# Fitting a nanobody to a helical face of adenosylmethionine decarboxylase

How does a binder cover a greasy surface while satisfying the polar groups around it? This site on adenosylmethionine decarboxylase from Sphingomonadaceae mixes methionine, alanine and valine on helices with polar and charged neighbors. Burying hydrocarbon is generally favorable, but taking water from a polar group carries a cost unless a new partner replaces it.

Target sequence: MVHLPGTSVHLIADLDGCCRLDDAVHVEQVLRMAASAAKAHVVGVHLHHFGEAMGLTAVAMLAESHISIHTWPETGVAAVDLFVCGNNADATAGLAVIASMLGGRIARQHSLQRLGTDKPCHLP

Starting nanobody: QLQLVESGGGLVQAGGSMRLSCAASRNINNYIMGWHRQAPGKQRELVAKIVFENTIYADSVKGRFTISRDNTKNTVYLQMNSLKVEDTAVYYCAAESLKTPAEYWGQGTQVTVSS

Predicted structure:
Amino acid sequence: MVHLPGTSVHLIADLDGCCRLDDAVHVEQVLRMAASAAKAHVVGVHLHHFGEAMGLTAVAMLAESHISIHTWPETGVAAVDLFVCGNNADATAGLAVIASMLGGRIARQHSLQRLGTDKPCHLP
Amino acid sequence: QLQLVESGGGLVQAGGSMRLSCAASRNINNYIMGWHRQAPGKQRELVAKIVFENTIYADSVKGRFTISRDNTKNTVYLQMNSLKVEDTAVYYCAAESLKTPAEYWGQGTQVTVSS
């Protein structure tokens, strides 16, 4: 049986100049808003503080993918990962929301196609 | 380009209410819309943002201010209730594209809260 894997986009980015990177409630809200903007459905959010002054790590679990963030409040930087699936998914919109709601700037970003094919011989 | 024009500012007594409007020159569906303010001698600060049905507020205005949008009129509103003297500022409408790094600002509208 021939079966095509889904098309997924993995958008990774570094943010700098961010605020509220130690605010767990805010960071969770930001991830949920980013998922909505990316047209993805959140099934859960998990967040962990690594102790005082260490920032936090959070993952919004999506139906078949995720959005994650690691924060360094002391330097205002964050590492962001949007792995989104589906024809209507919009990782760029998700990233724009994360940057805007944290007040940060996108210092670097890279987009990778995942689990799909780079040779769309059966696409129209 | 997206042009933003604020209106509705003016003088109001403490405890009063006021609604600001921000008219956009184009459809705003694909923008993060927001209000910021700058009091004399202070840095510009976020008041509220809206993207689709989701909103965020600065702690200082939670429960008193409500941001909303009417996409059919390309307009964003800020309903300000229980106004305090410290809410006195120039209020700016802002738009951040969801598709590009473009950012647009209005010219601002003065809100003055007297005691």
């Amino acid at each position: 049986m021939v079966h095509l894997p889904g098309t997924s986009v993995h958008l990774i980015a570094d943010l700098d100049g961010c605020c509220r990177l130690d605010d767990a409630v805010h960071v969770e809200q930001v991830l949920r808003m980013a998922a909505s903007a990316a047209k993805a459905h959140v099934v859960g959010v998990h967040l962990h503080h690594f102790g005082e002054a260490m920032g936090l790590t959070a993952v919004a679990m999506l139906a078949e993918s995720h959005i994650s963030i690691h924060t360094w409040p002391e330097t205002g930087v964050a590492a962001v990962d949007l792995f989104v699936c589906g024809n209507n998914a919009d990782a760029t919109a998700g990233l724009a929301v994360i940057a805007s709601m944290l007040g940060g700037r996108i210092a670097r970003q890279h987009s990778l196609q995942r689990l799909g094919t780079d040779k769309p011989c059966h696409l129209p | 380009q997206l042009q933003l024009v604020e209106s509705g500012g003016g003088l109001v007594q403490a405890g009063g209410s006021m609604r600001l409007s921000c008219a956009a020159s184009r459809n705003i569906n694909n923008y993060i819309m927001g209000w910021h303010r700058q009091a004399p001698g202070k840095q510009r600060e976020l008041v509220a943002k809206i993207v689709f049905e989701n909103t965020i507020y600065a702690d200082s205005v939670k429960g008193r201010f409500t941001i909303s949008r009417d996409n059919t009129k390309n307009t964003v509103y800020l309903q300000m209730n229980s106004l305090k003297v410290e809410d006195t500022a120039v209020y700016y409408c802002a738009a951040e594209s969801l598709k590009t790094p473009a950012e647009y600002w209005g010219q601002g509208t003065q809100v003055t809260v007297s005691s």

All structures and binding effects described here are computed predictions rather than measurements. Each mutant is made from, and compared with, the current lead, which is initially the starting nanobody.

## 1. I56Y

Q: Binder Ile56, in CDR2, rests against target Met33 and Met101. What does tyrosine do here?

A: It is predicted to weaken binding greatly, and no reliable binding geometry emerges. The ring may be too bulky for the space by the methionines.

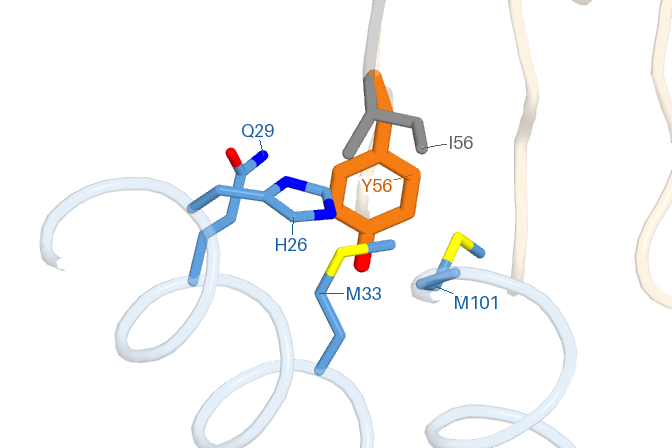
I56Y laid onto the earlier pose, with the old side chain gray, the new one orange, and target His26, Gln29, Met33 and Met101 blue. Here and below, any dashes link polar atoms that lie close in one sampled model; the text counts only contacts that most of the models share.

## 2. E103D

Q: Binder Glu103, in CDR3, has no lasting contact with the target. Does shortening it to aspartate matter?

A: The substitution is expected to hurt. Aspartate makes no lasting contact either, so the contacts leave this result unexplained.

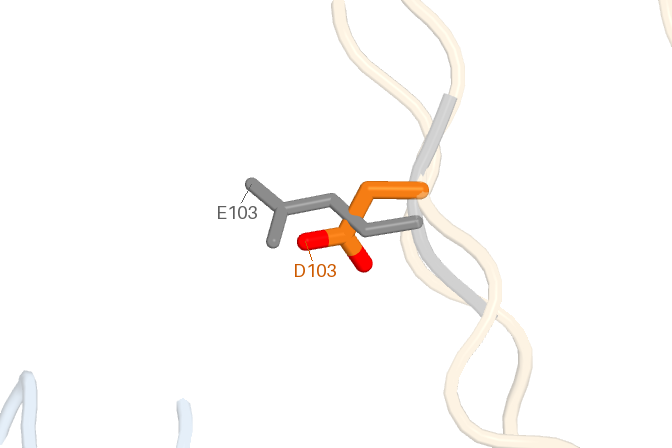
E103D, with no target residue near enough to draw.

## 3. I32L

Q: Binder Ile32, in CDR1, lies against target Val97. How does its isomer leucine compare?

A: Predicted binding weakens. The nanobody sits differently, with Leu32 against target Gln29, suggesting that the position of the side chain's branch matters.

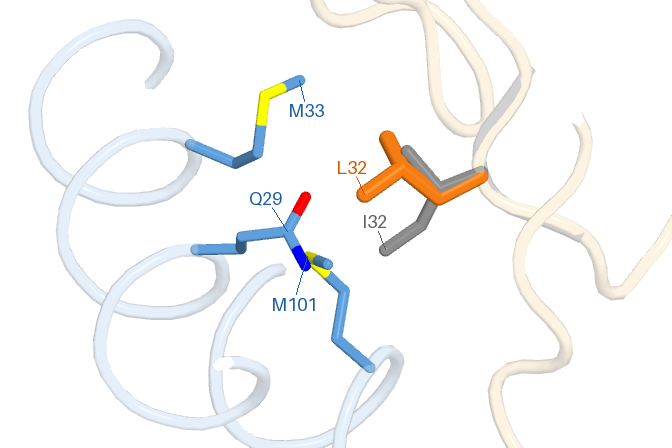
I32L near target Gln29, Met33 and Met101, with the old binder laid onto the new pose.

## 4. L98V

Q: Binder Leu98, in CDR3, covers target Ala93. What follows from a change to valine?

A: Binding is predicted to weaken sharply, and the nanobody cannot be placed with confidence. Valine may be too short to reach the small alanine.

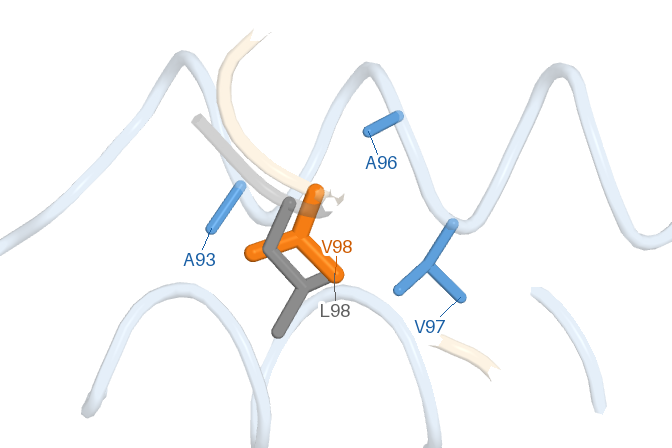
L98V laid onto the earlier pose, beside target Ala93, Ala96 and Val97.

## 5. V51M

Q: Binder Val51, in CDR2, only grazes target Met33, Val97 and Met101. What about a longer methionine?

A: This is expected to hurt badly. No dependable pose emerges, so contacts cannot tell us why.

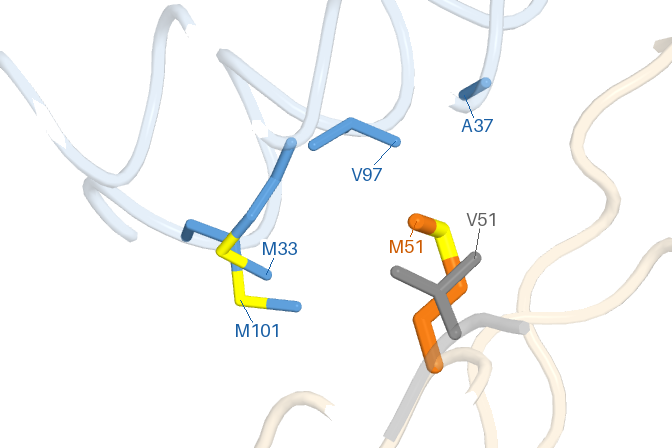
V51M with target Met33, Ala37, Val97 and Met101.

## 6. V51G

Q: What if binder Val51, lightly touching those same residues, becomes glycine?

A: A large loss of binding is predicted, again with uncertain placement. Valine may fill useful space or steady the backbone despite its light contact.

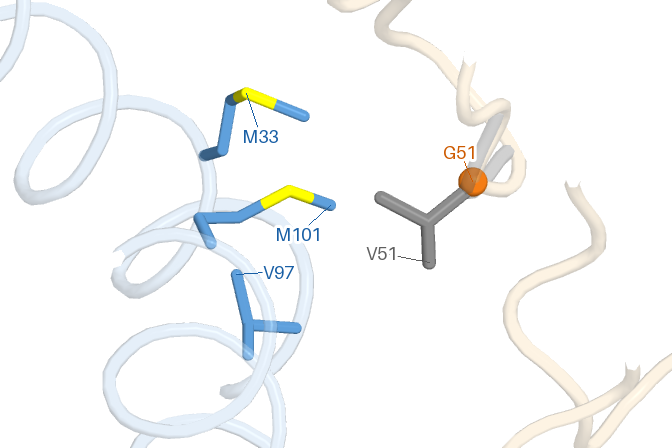
V51G laid onto the earlier pose, near target Met33, Val97 and Met101.

## 7. T55V

Q: Binder Thr55, in CDR2, hydrogen-bonds through its backbone to target Gln29. What happens when valine replaces its hydroxyl with a methyl?

A: Modelled binding becomes much weaker. The nanobody shifts, Val55 holds no steady contact, and binder Lys49 leaves target Met101. The hydroxyl may help support the local loop shape.

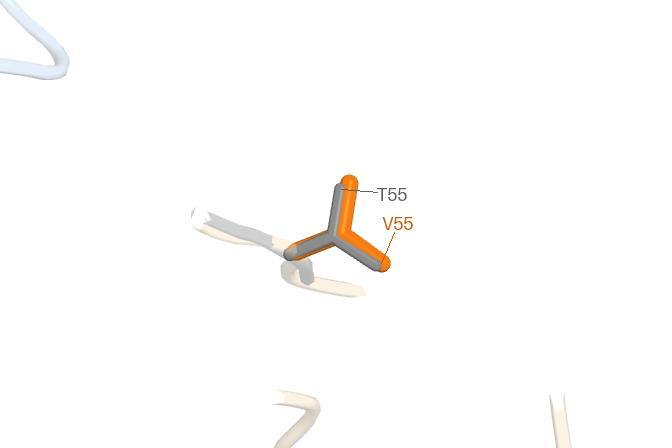
T55V with the old binder laid onto the new pose and no target residue within drawing range.

## 8. F52H

Q: Binder Phe52, in CDR2, leans on target Ala37. How does histidine fare?

A: It is predicted to weaken binding. In a changed pose, His52 merely brushes target Ser100. A smaller, polar ring probably suits alanine's methyl group less well.

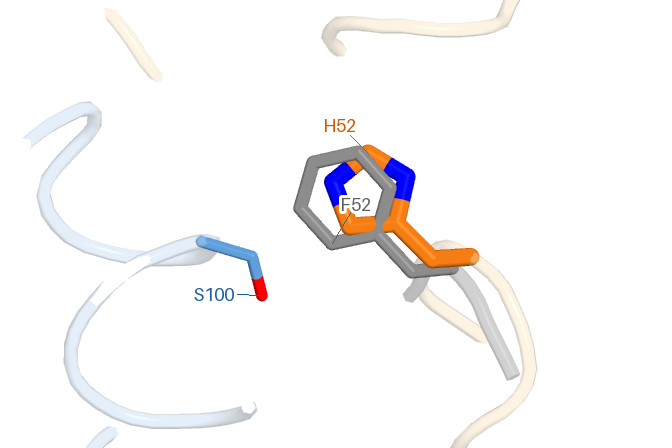
F52H near target Ser100, with the old binder laid onto the new pose.

## 9. T55S

Q: Suppose binder Thr55, with its backbone bond to target Gln29, becomes serine. What do you expect?

A: The substitution is predicted to strengthen binding, and this mutant becomes the current lead. The backbone bond persists. Together with the valine result, this suggests that the hydroxyl is useful and the methyl a burden.

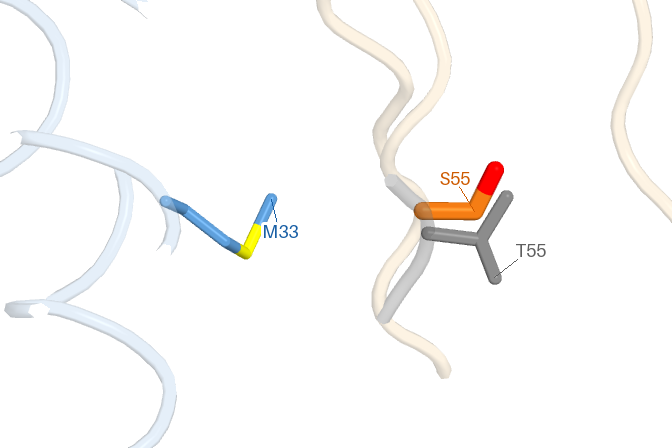
T55S beside target Met33.

## 10. I56Y

Q: With Ser55 next door, binder Ile56 still meets target Met33 and Met101. How does tyrosine fare in this setting?

A: It is again expected to hurt greatly, and no trustworthy pose emerges. Trimming the neighbor apparently does not accommodate the ring.

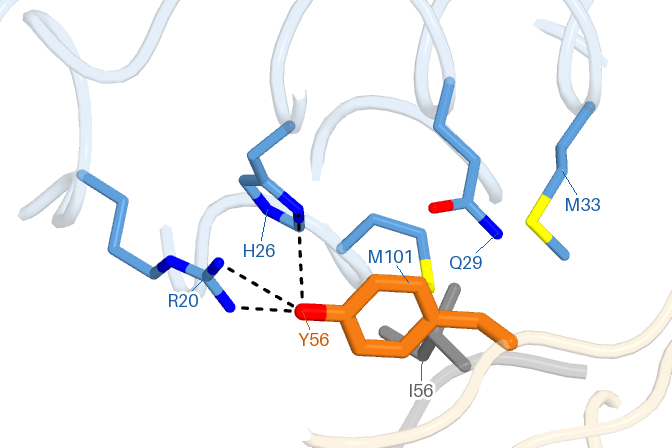
I56Y with target Arg20, His26, Gln29, Met33 and Met101.

## 11. N54G

Q: Binder Asn54, in CDR2, sits against target Met33. What does removing its side chain do?

A: Glycine is expected to help, making the current lead N54G/T55S. Gly54 scarcely reaches target Met33, so the gain may come from an easier backbone turn, or from taking a polar amide off a greasy surface.

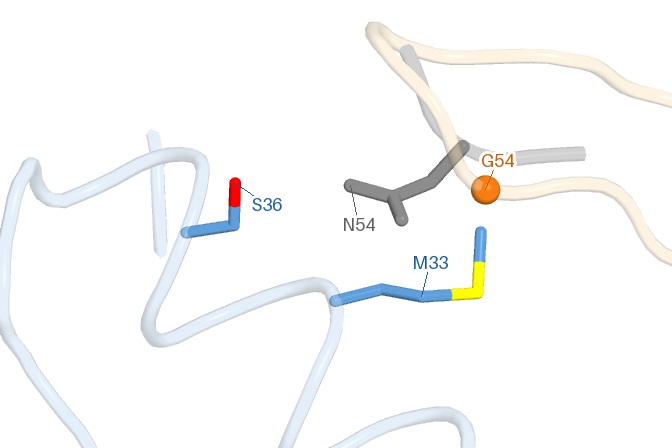
N54G near target Met33 and Ser36.

## 12. I56Y

Q: Binder Ile56 now touches target His26 as well as Met33 and Met101. What does tyrosine do in this loop?

A: Predicted binding is far weaker. Tyr56 keeps those partners, touches target Gln29 and hydrogen-bonds to target Arg20, but binder Val51 loses its packing against target Met101. The ring seems to gain contacts at the expense of the surrounding fit.

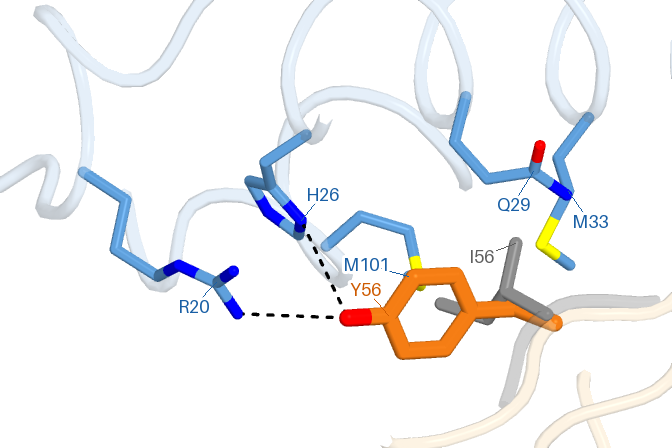
I56Y among target Arg20, His26, Gln29, Met33 and Met101, with the old binder laid onto the new pose.

## 13. S55Q

Q: Binder Ser55 bonds to target Gln29 through its backbone. What about glutamine, polar but longer?

A: It is expected to hurt severely. The bond survives, yet binder Leu98 loses contact with target Ala93. Extra bulk here may disturb how CDR3 is seated.

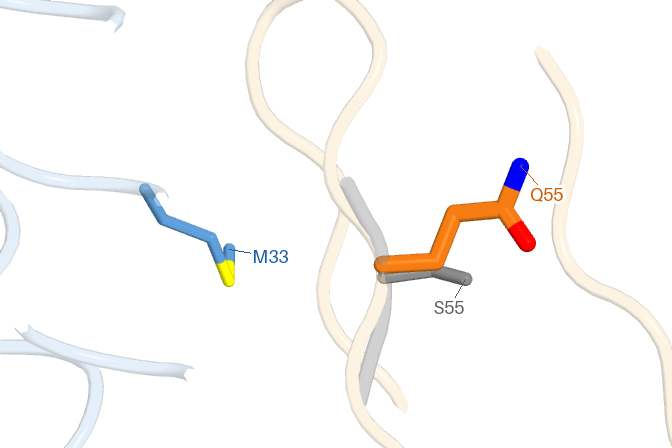
S55Q beside target Met33.

## 14. K99Y

Q: Binder Lys99, in CDR3, forms a salt bridge with target Asp90 in the starting design but hardly touches it in the current lead. What does tyrosine change?

A: It is predicted to strengthen binding and joins the current lead. Tyr99 hydrogen-bonds to target Asp90 and lies against Asp90, Thr92 and Ala93. The ring probably offers a broader, firmer surface than flexible lysine while still supplying a polar partner.

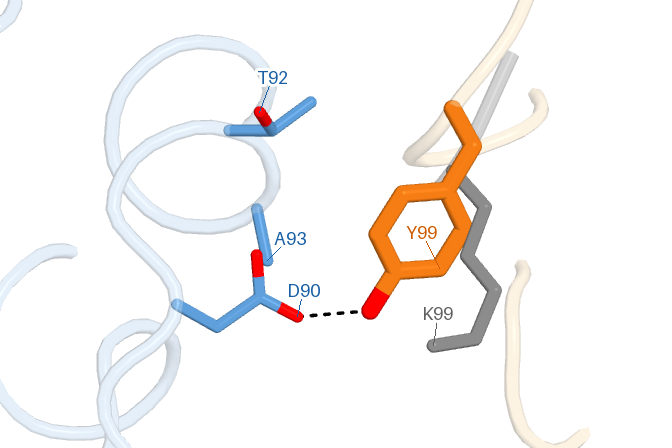
K99Y with target Asp90, Thr92 and Ala93.

## 15. K49Q

Q: Binder Lys49, in CDR2, hydrogen-bonds to both the backbone and side chain of target Ser100 and rests on Met101. How does glutamine compare?

A: A steep drop in binding is predicted. Gln49 loses the backbone bond but keeps the other contacts. Binder Ile56 gains target Gln29, binder Val51 loses target Met101, and binder Asp59 approaches the like-charged target Asp23. Lost contacts and repulsion may both contribute.

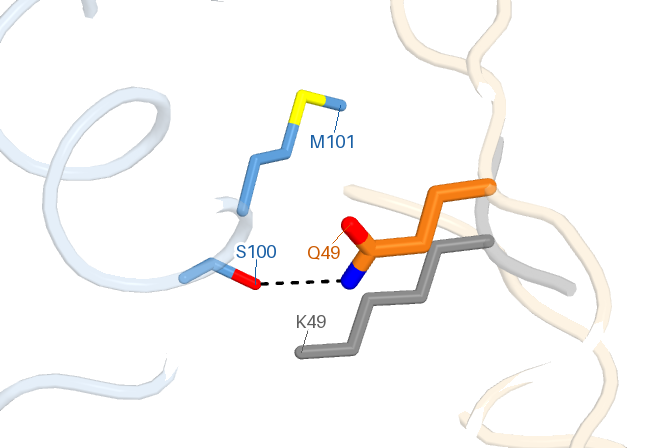
K49Q with target Ser100 and Met101.

## 16. V51F

Q: Binder Val51 now nestles against target Val97 and Met101. What happens with phenylalanine?

A: The substitution is expected to hurt. Phe51 additionally reaches target Met33 and Ser100, and binder Glu53 gains a hydrogen bond to target Ser36. However, binder Lys49, Phe52 and Ser55 lose their respective contacts with target Met101, Ala37 and Gln29. The ring likely displaces its neighbors.

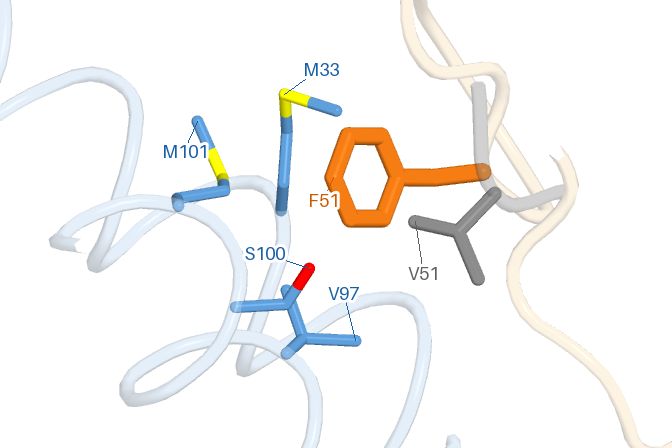
V51F with target Met33, Val97, Ser100 and Met101.

## What this target wants

The best design overall is N54G/T55S/K99Y. It has a confidently modelled interface and is predicted to bind far more strongly than the start.

Final sequence: QLQLVESGGGLVQAGGSMRLSCAASRNINNYIMGWHRQAPGKQRELVAKIVFEGSIYADSVKGRFTISRDNTKNTVYLQMNSLKVEDTAVYYCAAESLYTPAEYWGQGTQVTVSS

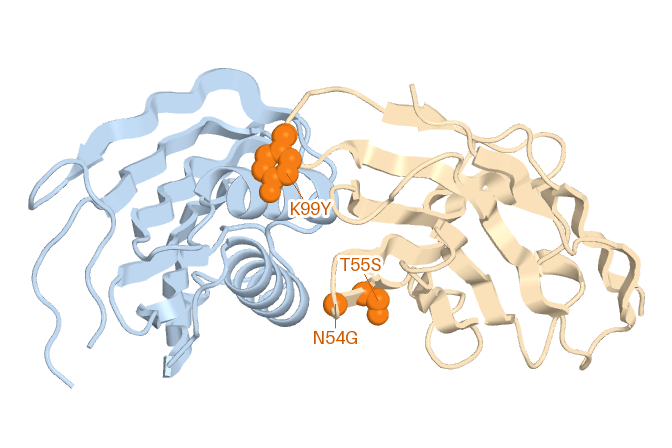
The final complex, with the target pale blue, the binder pale orange and the N54G/T55S/K99Y substitutions as orange spheres.

The predictions favor a closely fitted hydrophobic center: binder Ile32 and Val51 on target Val97, binder Val51 and Ile56 on target Met101, binder Ile56 on target His26 and Met33, binder Phe52 on target Ala37, and binder Leu98 on target Ala93.

Around that center, they favor binder Lys49 bonding to target Ser100, alongside binder Glu96, whose role no mutant tests. They also prefer glycine at binder position 54, a small polar serine at 55 with its backbone bonded to target Gln29, and tyrosine at 99 facing target Asp90.

On the binder, the predictions argue against tyrosine at 56, resizing Val51, a greasy or long side chain at 55, and even the conservative-looking I32L, K49Q, F52H, L98V and E103D. Added contacts are expected to help most when the surrounding fit survives.